The target was a CENP-V/GFA domain-containing protein from Alphaproteobacteria: MRGHCLCGAIAFEVDGPAQACVVCHCESCRRQCSAPMTSYIGVLNGQWRWLSKLPKVFNSSPGVERTFCDHCGTPLSFRSKNMSDVMHFFAAAMEEPEKFAPTLHVAFEEKLPWLKLADNLPTRFGPDYTKD

The starting binder was a 94-residue minibinder: SLKKLSPESQEILRQILELLIALRQAKQSGASEDTIARLYKAIMKLLRKLARKNGADADEIAEQMFALPRSAGYSEEAVKRYTKMARRFAGFVQ

Predicted complex (target, then binder):
């Protein structure tokens, strides 16, 4: 399955199963995409590749790489040295984003208060992917 | 190697440790989800402040968090616990 930026100059392919599909409310992802919330998929290294040009990289903090198209500005992915075996692609950059329905909300403590949701998905705080 | 942190950054680390202790106590006592969410948010906010101000990554924060409770006389178990918690949060905010 493939994704690309708005102008198409940066394209990628995912040929393995998504390890996770989540909605993220954290400030870092909101700022990267200038959006009230984001959705992304986690993909194991070796199961994704850039198809043409490499994206531009922004190191938002030590050990975190956030990629974007340097022509159209589209944010595409991020990864952290703390999860070095996984790449995260923003689901909205996929050619068929409807195939990547999220299954939980993460960083829910940082959800914008005016954002109203009715999906009844489970929620997690901070780095927790399992409710305590 | 570790760099000596400014007094402001050292105070931020002390506040993070206090919040991690409060978070653990709140979870153990069955505090409301709203109370727990506020503690998570406060921890995340301080960690972002520290990362932006000093460029500190999760490993540097963990090393400083390892030293801080030892100097305050916490047990080895508590030191390891709060260091692990701090590393997880620091890695996530980035």
């Amino acid at each position: 399955m493939r994704g690309h930026c708005l102008c198409g100059a940066i394209a990628f392919e995912v040929d393995g199963p998504a390890q996770a599909c989540v909605v993220c409310h954290c400030e870092s992802c909101r700022r990267q995409c200038s959006a009230p919330m984001t959705s992304y998929i986690g993909v194991l290294n070796g199961q994704w590749r850039w198809l043409s040009k490499l994206p531009k990289v922004f190191n938002s903090s030590p050990g975190v790489e956030r990629t974007f198209c340097d022509h159209c500005g589209t944010p595409l992915s991020f990864r952290s040295k703390n999860m070095s075996d996984v790449m995260h692609f923003f689901a909205a950059a996929m050619e068929e984003p409807e195939k990547f329905a999220p299954t939980l909300h993460v960083a829910f403590e940082e959800k914008l208060p005016w954002l109203k949701l009715a999906d009844n998905l489970p929620t997690r705080f901070g780095p927790d992917y399992t409710k305590d | 190697s570790l760099k000596k942190l400014s007094p402001e950054s050292q105070e931020i680390l002390r506040q993070i440790l206090e919040l991690l202790i409060a978070l653990r106590q709140a979870k153990q006592s069955g505090a409301s989800e709203d109370t727990i969410a506020r503690l998570y948010k406060a921890i995340m906010k301080l960690l972002r402040k520290l990362a932006r101000k000093n460029g500190a990554d999760a490993d540097e924060i963990a090393e400083q968090m390892f030293a801080l409770p030892r100097s305050a006389g916490y047990s080895e178990e508590a030191v390891k616990r709060y260091t692990k918690m701090a590393r997880r949060f620091a890695g996530f905010v980035q």

The site combined a nonpolar stretch of the target, from Phe125 to Pro127, with the acidic side chains of Glu27, Glu109, Glu110 and Asp128. The binder met these with helices 2 and 4, while the loop after helix 2 and the C-terminal tail lay near target Ser61, Pro62, Arg66 and Lys81. All complexes described here were modelled, so the binding outcomes drawn from them are predictions rather than measurements.

## Round 1: R48E

R48E, in helix 2, weakened the modelled interaction. Binder Arg48 had formed salt bridges with target Glu27 and Glu110, and the variant could not be placed with confidence. A carboxylate facing these acids would probably be repelled.

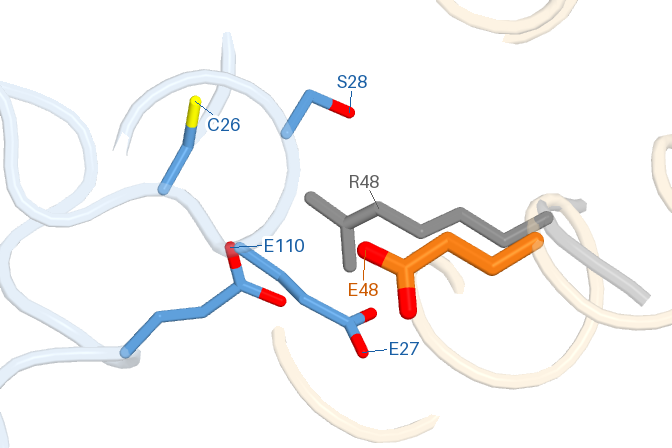
R48E laid onto the earlier pose, with the old side chain gray, the new one orange, and target residues including Glu27 and Glu110 blue. Throughout, dashed lines are the polar contacts of just the one model drawn; the discussion ignores those that don't recur across predictions.

## Round 2: Y40V+R48W

The helix 2 pair Y40V+R48W gave a poorer predicted binder. Binder Tyr40 had rested against target Glu109, Phe125 and Gly126 and hydrogen-bonded to Asp128. Valine lacks that reach and the hydroxyl, and tryptophan lacks arginine's charge. No reliable pose emerged, and either edit could have been responsible.

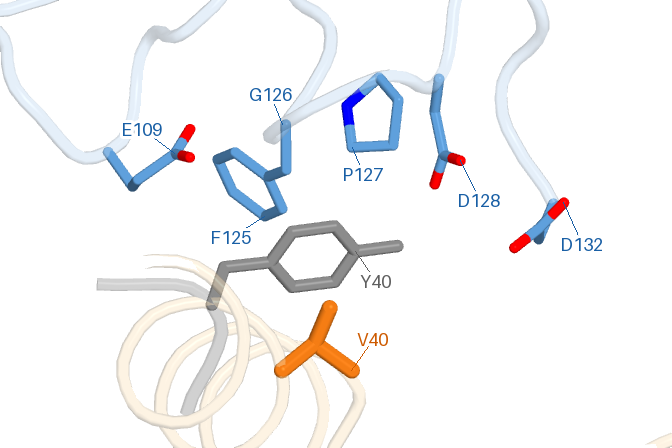
Y40V superimposed on the earlier pose, near target Glu109, Phe125 and Asp128.

## Round 3: E33N

With E33N, also in helix 2, predicted binding was essentially unchanged, and the starting design remained the incumbent. Binder Glu33 had paired with target Lys131, whereas asparagine only grazed target Phe125. That salt bridge apparently contributed little.

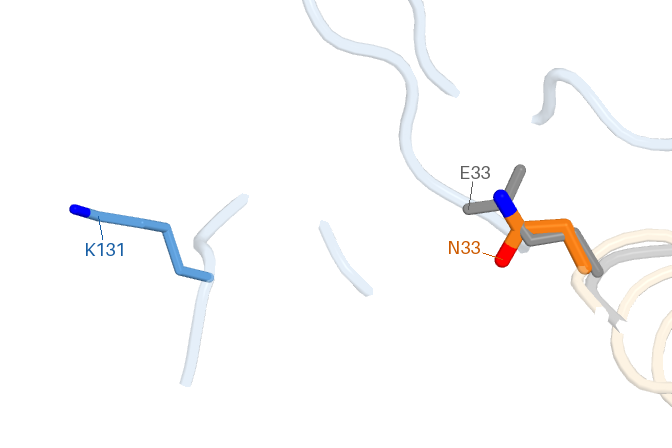
E33N beside target Lys131.

## Round 4: R48K

R48K was inferior by the score. Lysine kept the positive charge that suited target Glu27 and Glu110, yet the binder's placement became uncertain. Together with R48E, this suggested that the acids needed arginine's longer reach and broad hydrogen-bonding group as well as its charge.

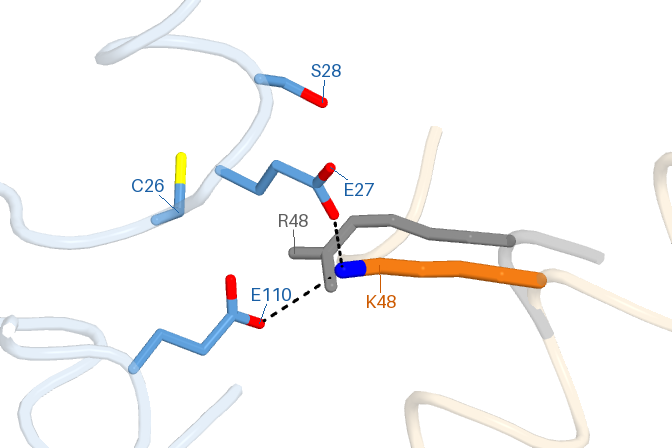
R48K with target Cys26, Glu27, Ser28 and Glu110.

## Round 5: F92Q

In helix 4, F92Q was predicted to diminish binding. Binder Phe92 had lain against target Ala107, Gly126 and Pro127, and the variant had no dependable pose. A flexible, polar amide was presumably a poor substitute for a ring on this largely nonpolar surface.

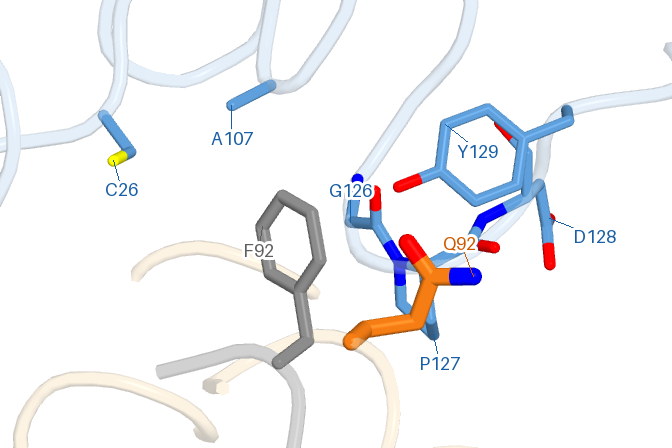
F92Q overlaid on the earlier pose, near target Ala107, Gly126 and Pro127.

## Round 6: Y40K+G91F

The modelled interaction got weaker with Y40K+G91F, in helices 2 and 4. Lysine removed the ring that had met target Phe125, while phenylalanine added bulk where binder Gly91 had just brushed target Ser80 and Asn82. Lost packing and crowding were both plausible, but the edits came together and the pose was unresolved.

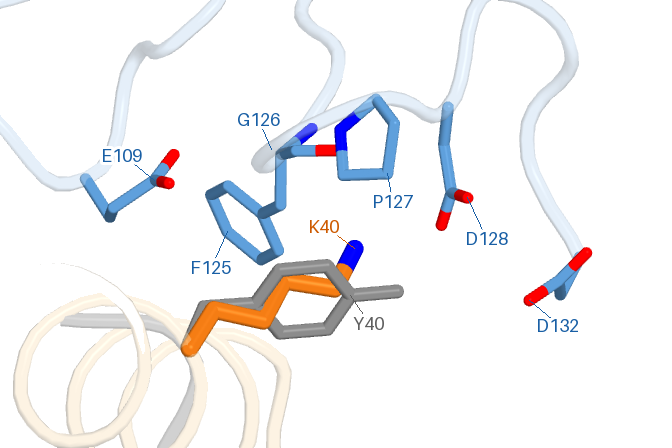
Y40K set onto the earlier pose, with target Glu109, Phe125 and Asp128.

## Round 7: F92H

F92H made a poorer predicted binder, with no trustworthy placement. Histidine is aromatic, but smaller and more polar than phenylalanine. The target surface around Ala107 and Pro127 seemed to need hydrophobic area more than just a ring.

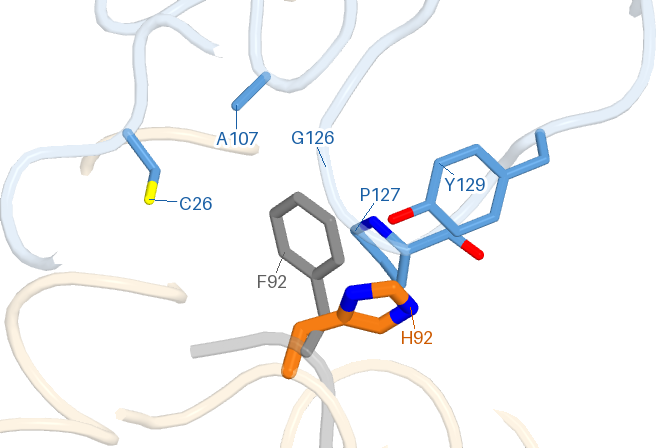
F92H among target Ala107, Gly126, Pro127 and Tyr129.

## Round 8: A56L

A56L, in the loop after helix 2, was predicted to boost binding and was carried forward. Alanine and leucine each made only glancing contact with target Pro62, so the contacts did not explain the gain.

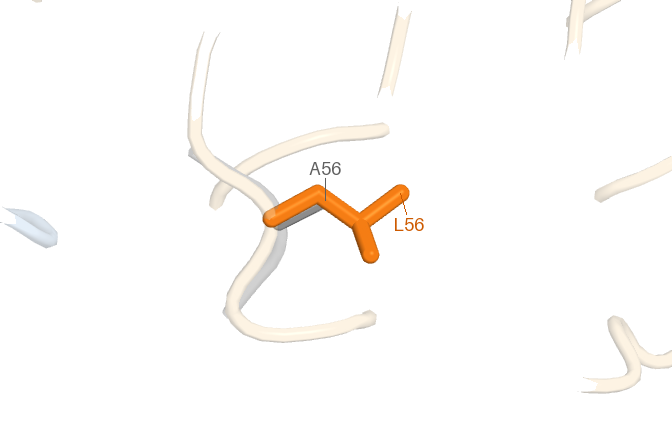
A56L, with no target residue close enough to be drawn.

## Round 9: F92H

On the new incumbent, F92H was far inferior by the score. Binder Phe92 had still covered target Ala107, Gly126 and Pro127, and histidine again left the pose in doubt. The loop edit had evidently not relaxed the preference for a hydrophobic ring.

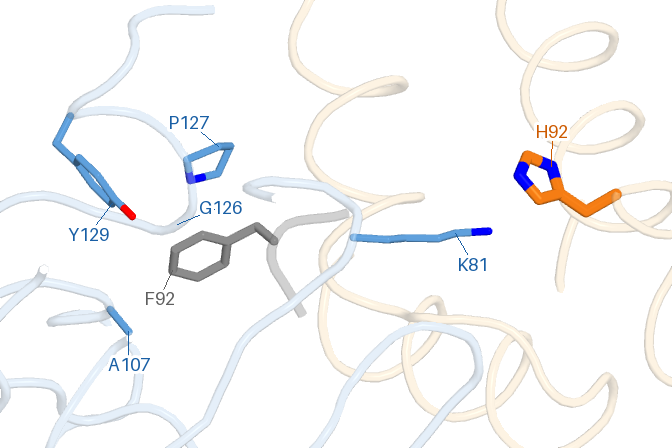
F92H laid onto the earlier pose, beside target Ala107, Pro127 and Tyr129.

## Round 10: K41S

K41S, in helix 2, made the modelled interaction much weaker. Binder Lys41 had leaned on target Glu109, and the serine variant could not be positioned reliably. Serine was probably too short to keep that contact, and it also removed a positive charge near an acidic surface.

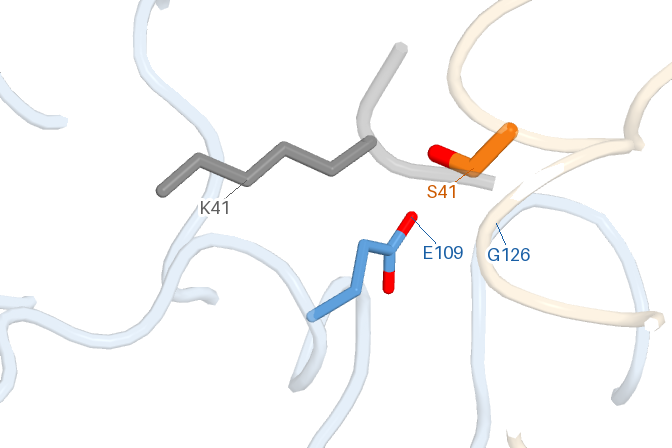
K41S superimposed on the earlier pose, with target Glu109 and Gly126.

## Round 11: A37M

Predicted binding held about level with A37M, in helix 2, and the edit was not kept. Binder Ala37 already sat against target Phe125; methionine preserved that contact and also reached target Glu109. The position seemed to tolerate extra bulk without rewarding it.

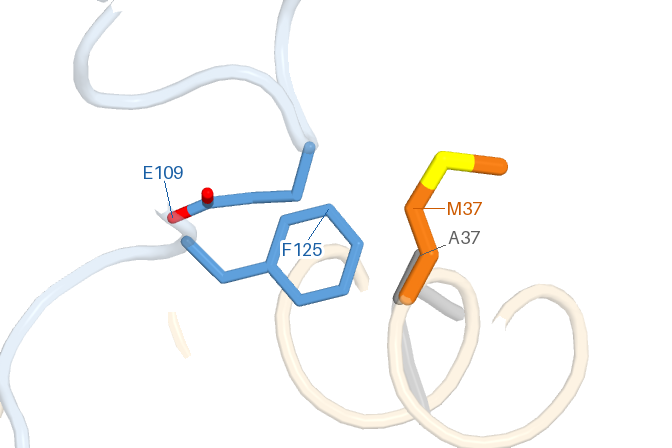
A37M next to target Glu109 and Phe125.

## Round 12: R48W+R88V

R48W+R88V produced a far poorer predicted binder, without a convincing pose. In the incumbent, Arg48 bridged to target Glu27 and Glu110, while Arg88, in helix 4, hydrogen-bonded to the backbone of target Lys131. Neither replacement carries a charge, and valine's side chain cannot hydrogen-bond. Earlier rounds made the loss of Arg48 a likely contributor, but Arg88's share was not isolated.

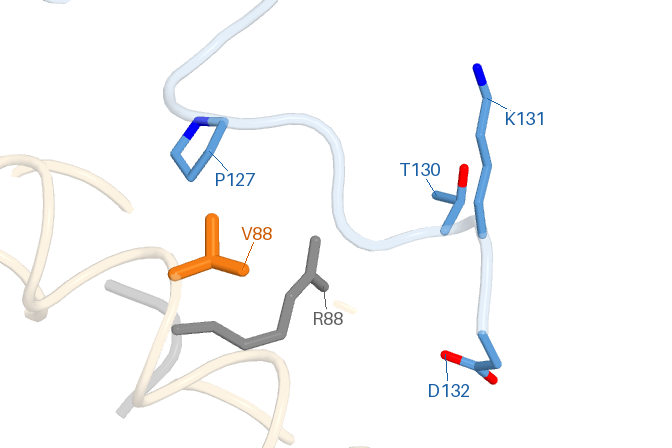
R88V near target Pro127, Thr130, Lys131 and Asp132.

## Round 13: L56T+Q94H

L56T+Q94H, in the loop and at the C terminus, strengthened the modelled interaction, and both edits entered the incumbent. Where binder Leu56 had skimmed target Pro62, the backbone of Thr56 hydrogen-bonded to that residue's backbone and to target Asn82. Binder Gln94 had only loose contacts around target Ser61 and Arg66, whereas His94 settled against target Cys26 and Phe78, its backbone bonding to Ser28 and Arg66.

The backbones of binder Ala58 and Ala90 also gained hydrogen bonds to target Asn82, although binder Phe92 lost its contact with target Pro127. Better seating of loop and tail may explain the gain, but neither edit could be credited alone.

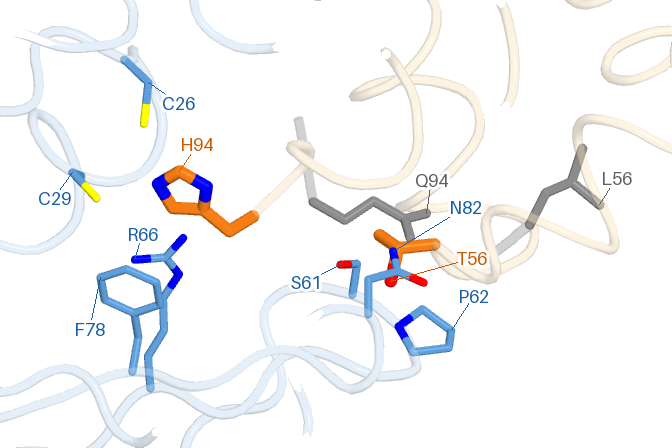
L56T+Q94H with target Cys26, Pro62, Arg66, Phe78 and Asn82.

## Round 14: F92W

F92W was superior by the score and was retained. Binder Phe92 had been touching target Val106, Ala107, Gly126 and Tyr129; tryptophan kept these and recovered Pro127. Binder Ala37 also gained contact with target Glu109, while backbone hydrogen bonds from binder Thr56, Ala58 and His94 to target Pro62, Asn82 and Ser28, respectively, disappeared. Broader hydrophobic coverage probably outweighed those losses, consistent with the poorer showing of glutamine and histidine here.

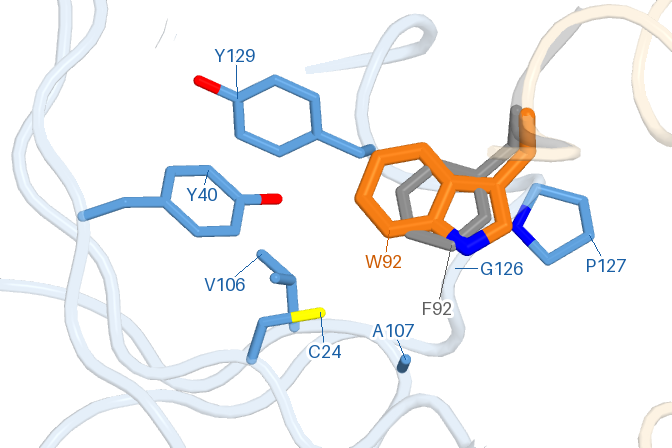
F92W among target Val106, Ala107, Gly126, Pro127 and Tyr129.

## Round 15: A51M

A better predicted binder came from A51M, in helix 2, and it became the incumbent. Binder Ala51 had lightly touched target Ser61 and Pro62, and methionine merely grazed Pro62. However, neighbouring Arg52 gained hydrogen bonds to target Ser61 and the Ser60 backbone, and binder Glu33 met target Phe125, while binder His94 lost its backbone bond to target Arg66. The benefit may therefore have been indirect, through a shift in how the helix sat.

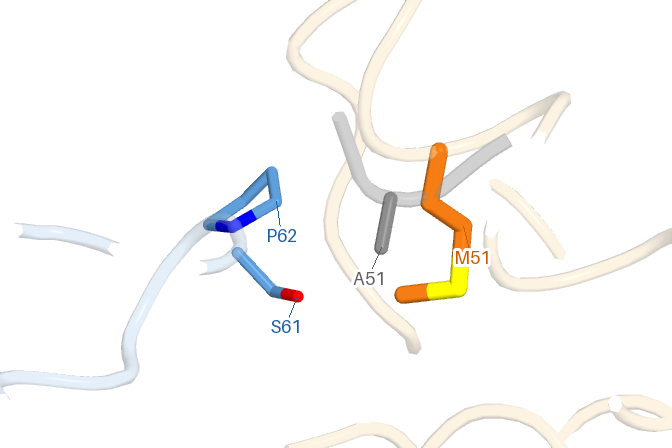
A51M beside target Ser61 and Pro62.

## Round 16: H94E

At the C terminus, H94E was predicted to diminish binding sharply. Binder His94 had nestled against target Cys26 and Phe78, with a backbone bond to Ser60; glutamate instead hydrogen-bonded to target Asn82. Binder Arg52 also lost its bonds to target Ser28, Ser60 and Ser61. New salt bridges, from binder Arg52 to target Glu27 and binder Asp59 to target Lys81, did not compensate. The tail seemed better served by a ring that could pack.

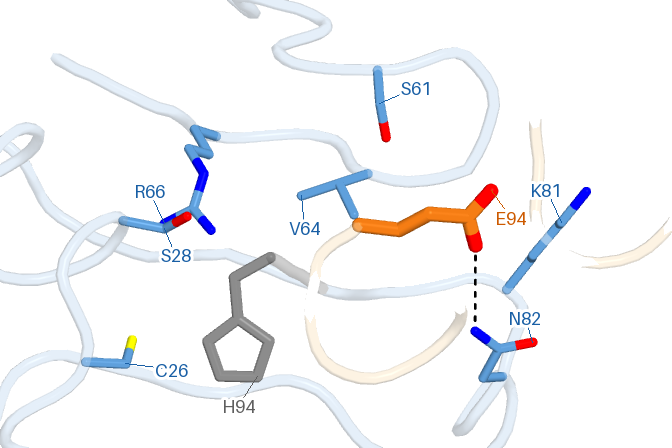
H94E with target Cys26, Ser28, Ser61, Arg66 and Asn82.

## Round 17: D57I+G91I

D57I+G91I, in the loop and helix 4, left the modelled interaction far weaker. Binder Asp57 had formed a salt bridge with target Lys81, whereas Ile57 lay against target Pro62. Binder Gly91 had offered a backbone hydrogen bond to target Asn82, whereas Ile91 pressed against Asn82 and Thr130. Binder Arg52 again lost its bonds to the target serines. Trading polar interactions for nonpolar bulk probably cost more than it returned, though the edits' effects were inseparable.

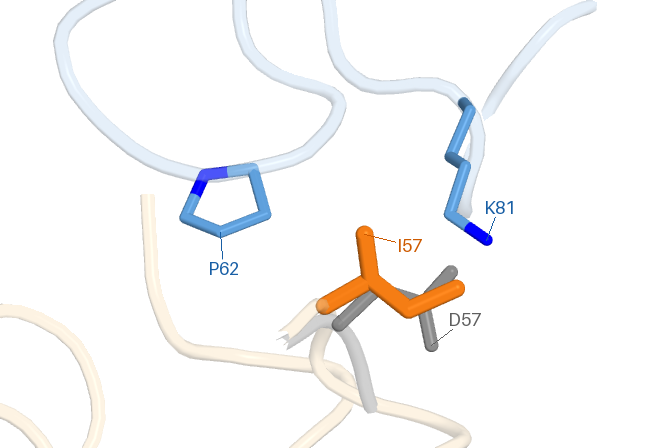
D57I near target Pro62 and Lys81.

## The resulting design

The best of the series was the round 15 design, a far better predicted binder than the start, with a confidently modelled interface. It carried A51M+A56T+F92W+Q94H: SLKKLSPESQEILRQILELLIALRQAKQSGASEDTIARLYKAIMKLLRKLMRKNGTDADEIAEQMFALPRSAGYSEEAVKRYTKMARRFAGWVH

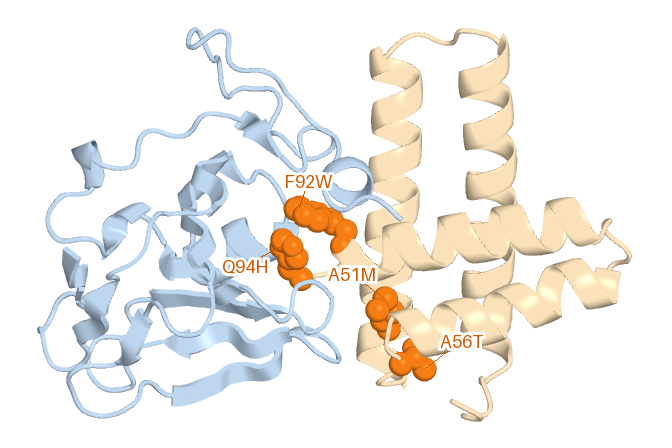
The whole final complex, with the target pale blue, the binder pale orange, and side chains that differ from the start as orange spheres.

The predictions favored a large hydrophobic aromatic at binder position 92, tryptophan above phenylalanine, to cover the target around Ala107 and Pro127. They also favored binder Arg48 opposite target Glu27 and Glu110, Lys41 beside target Glu109, and His94 against target Cys26 and Phe78. Methionine at binder position 51 helped, perhaps indirectly. Support for binder Tyr40, Thr56, Asp57, Arg88 and Gly91 was less certain because it came from paired edits, while positions 33 and 37 tolerated the substitutions tried.

The changes to avoid, by these predictions, were smaller polar residues at 92, acids at 48 or 94, serine at 41, and even the conservative exchange of Arg48 for lysine.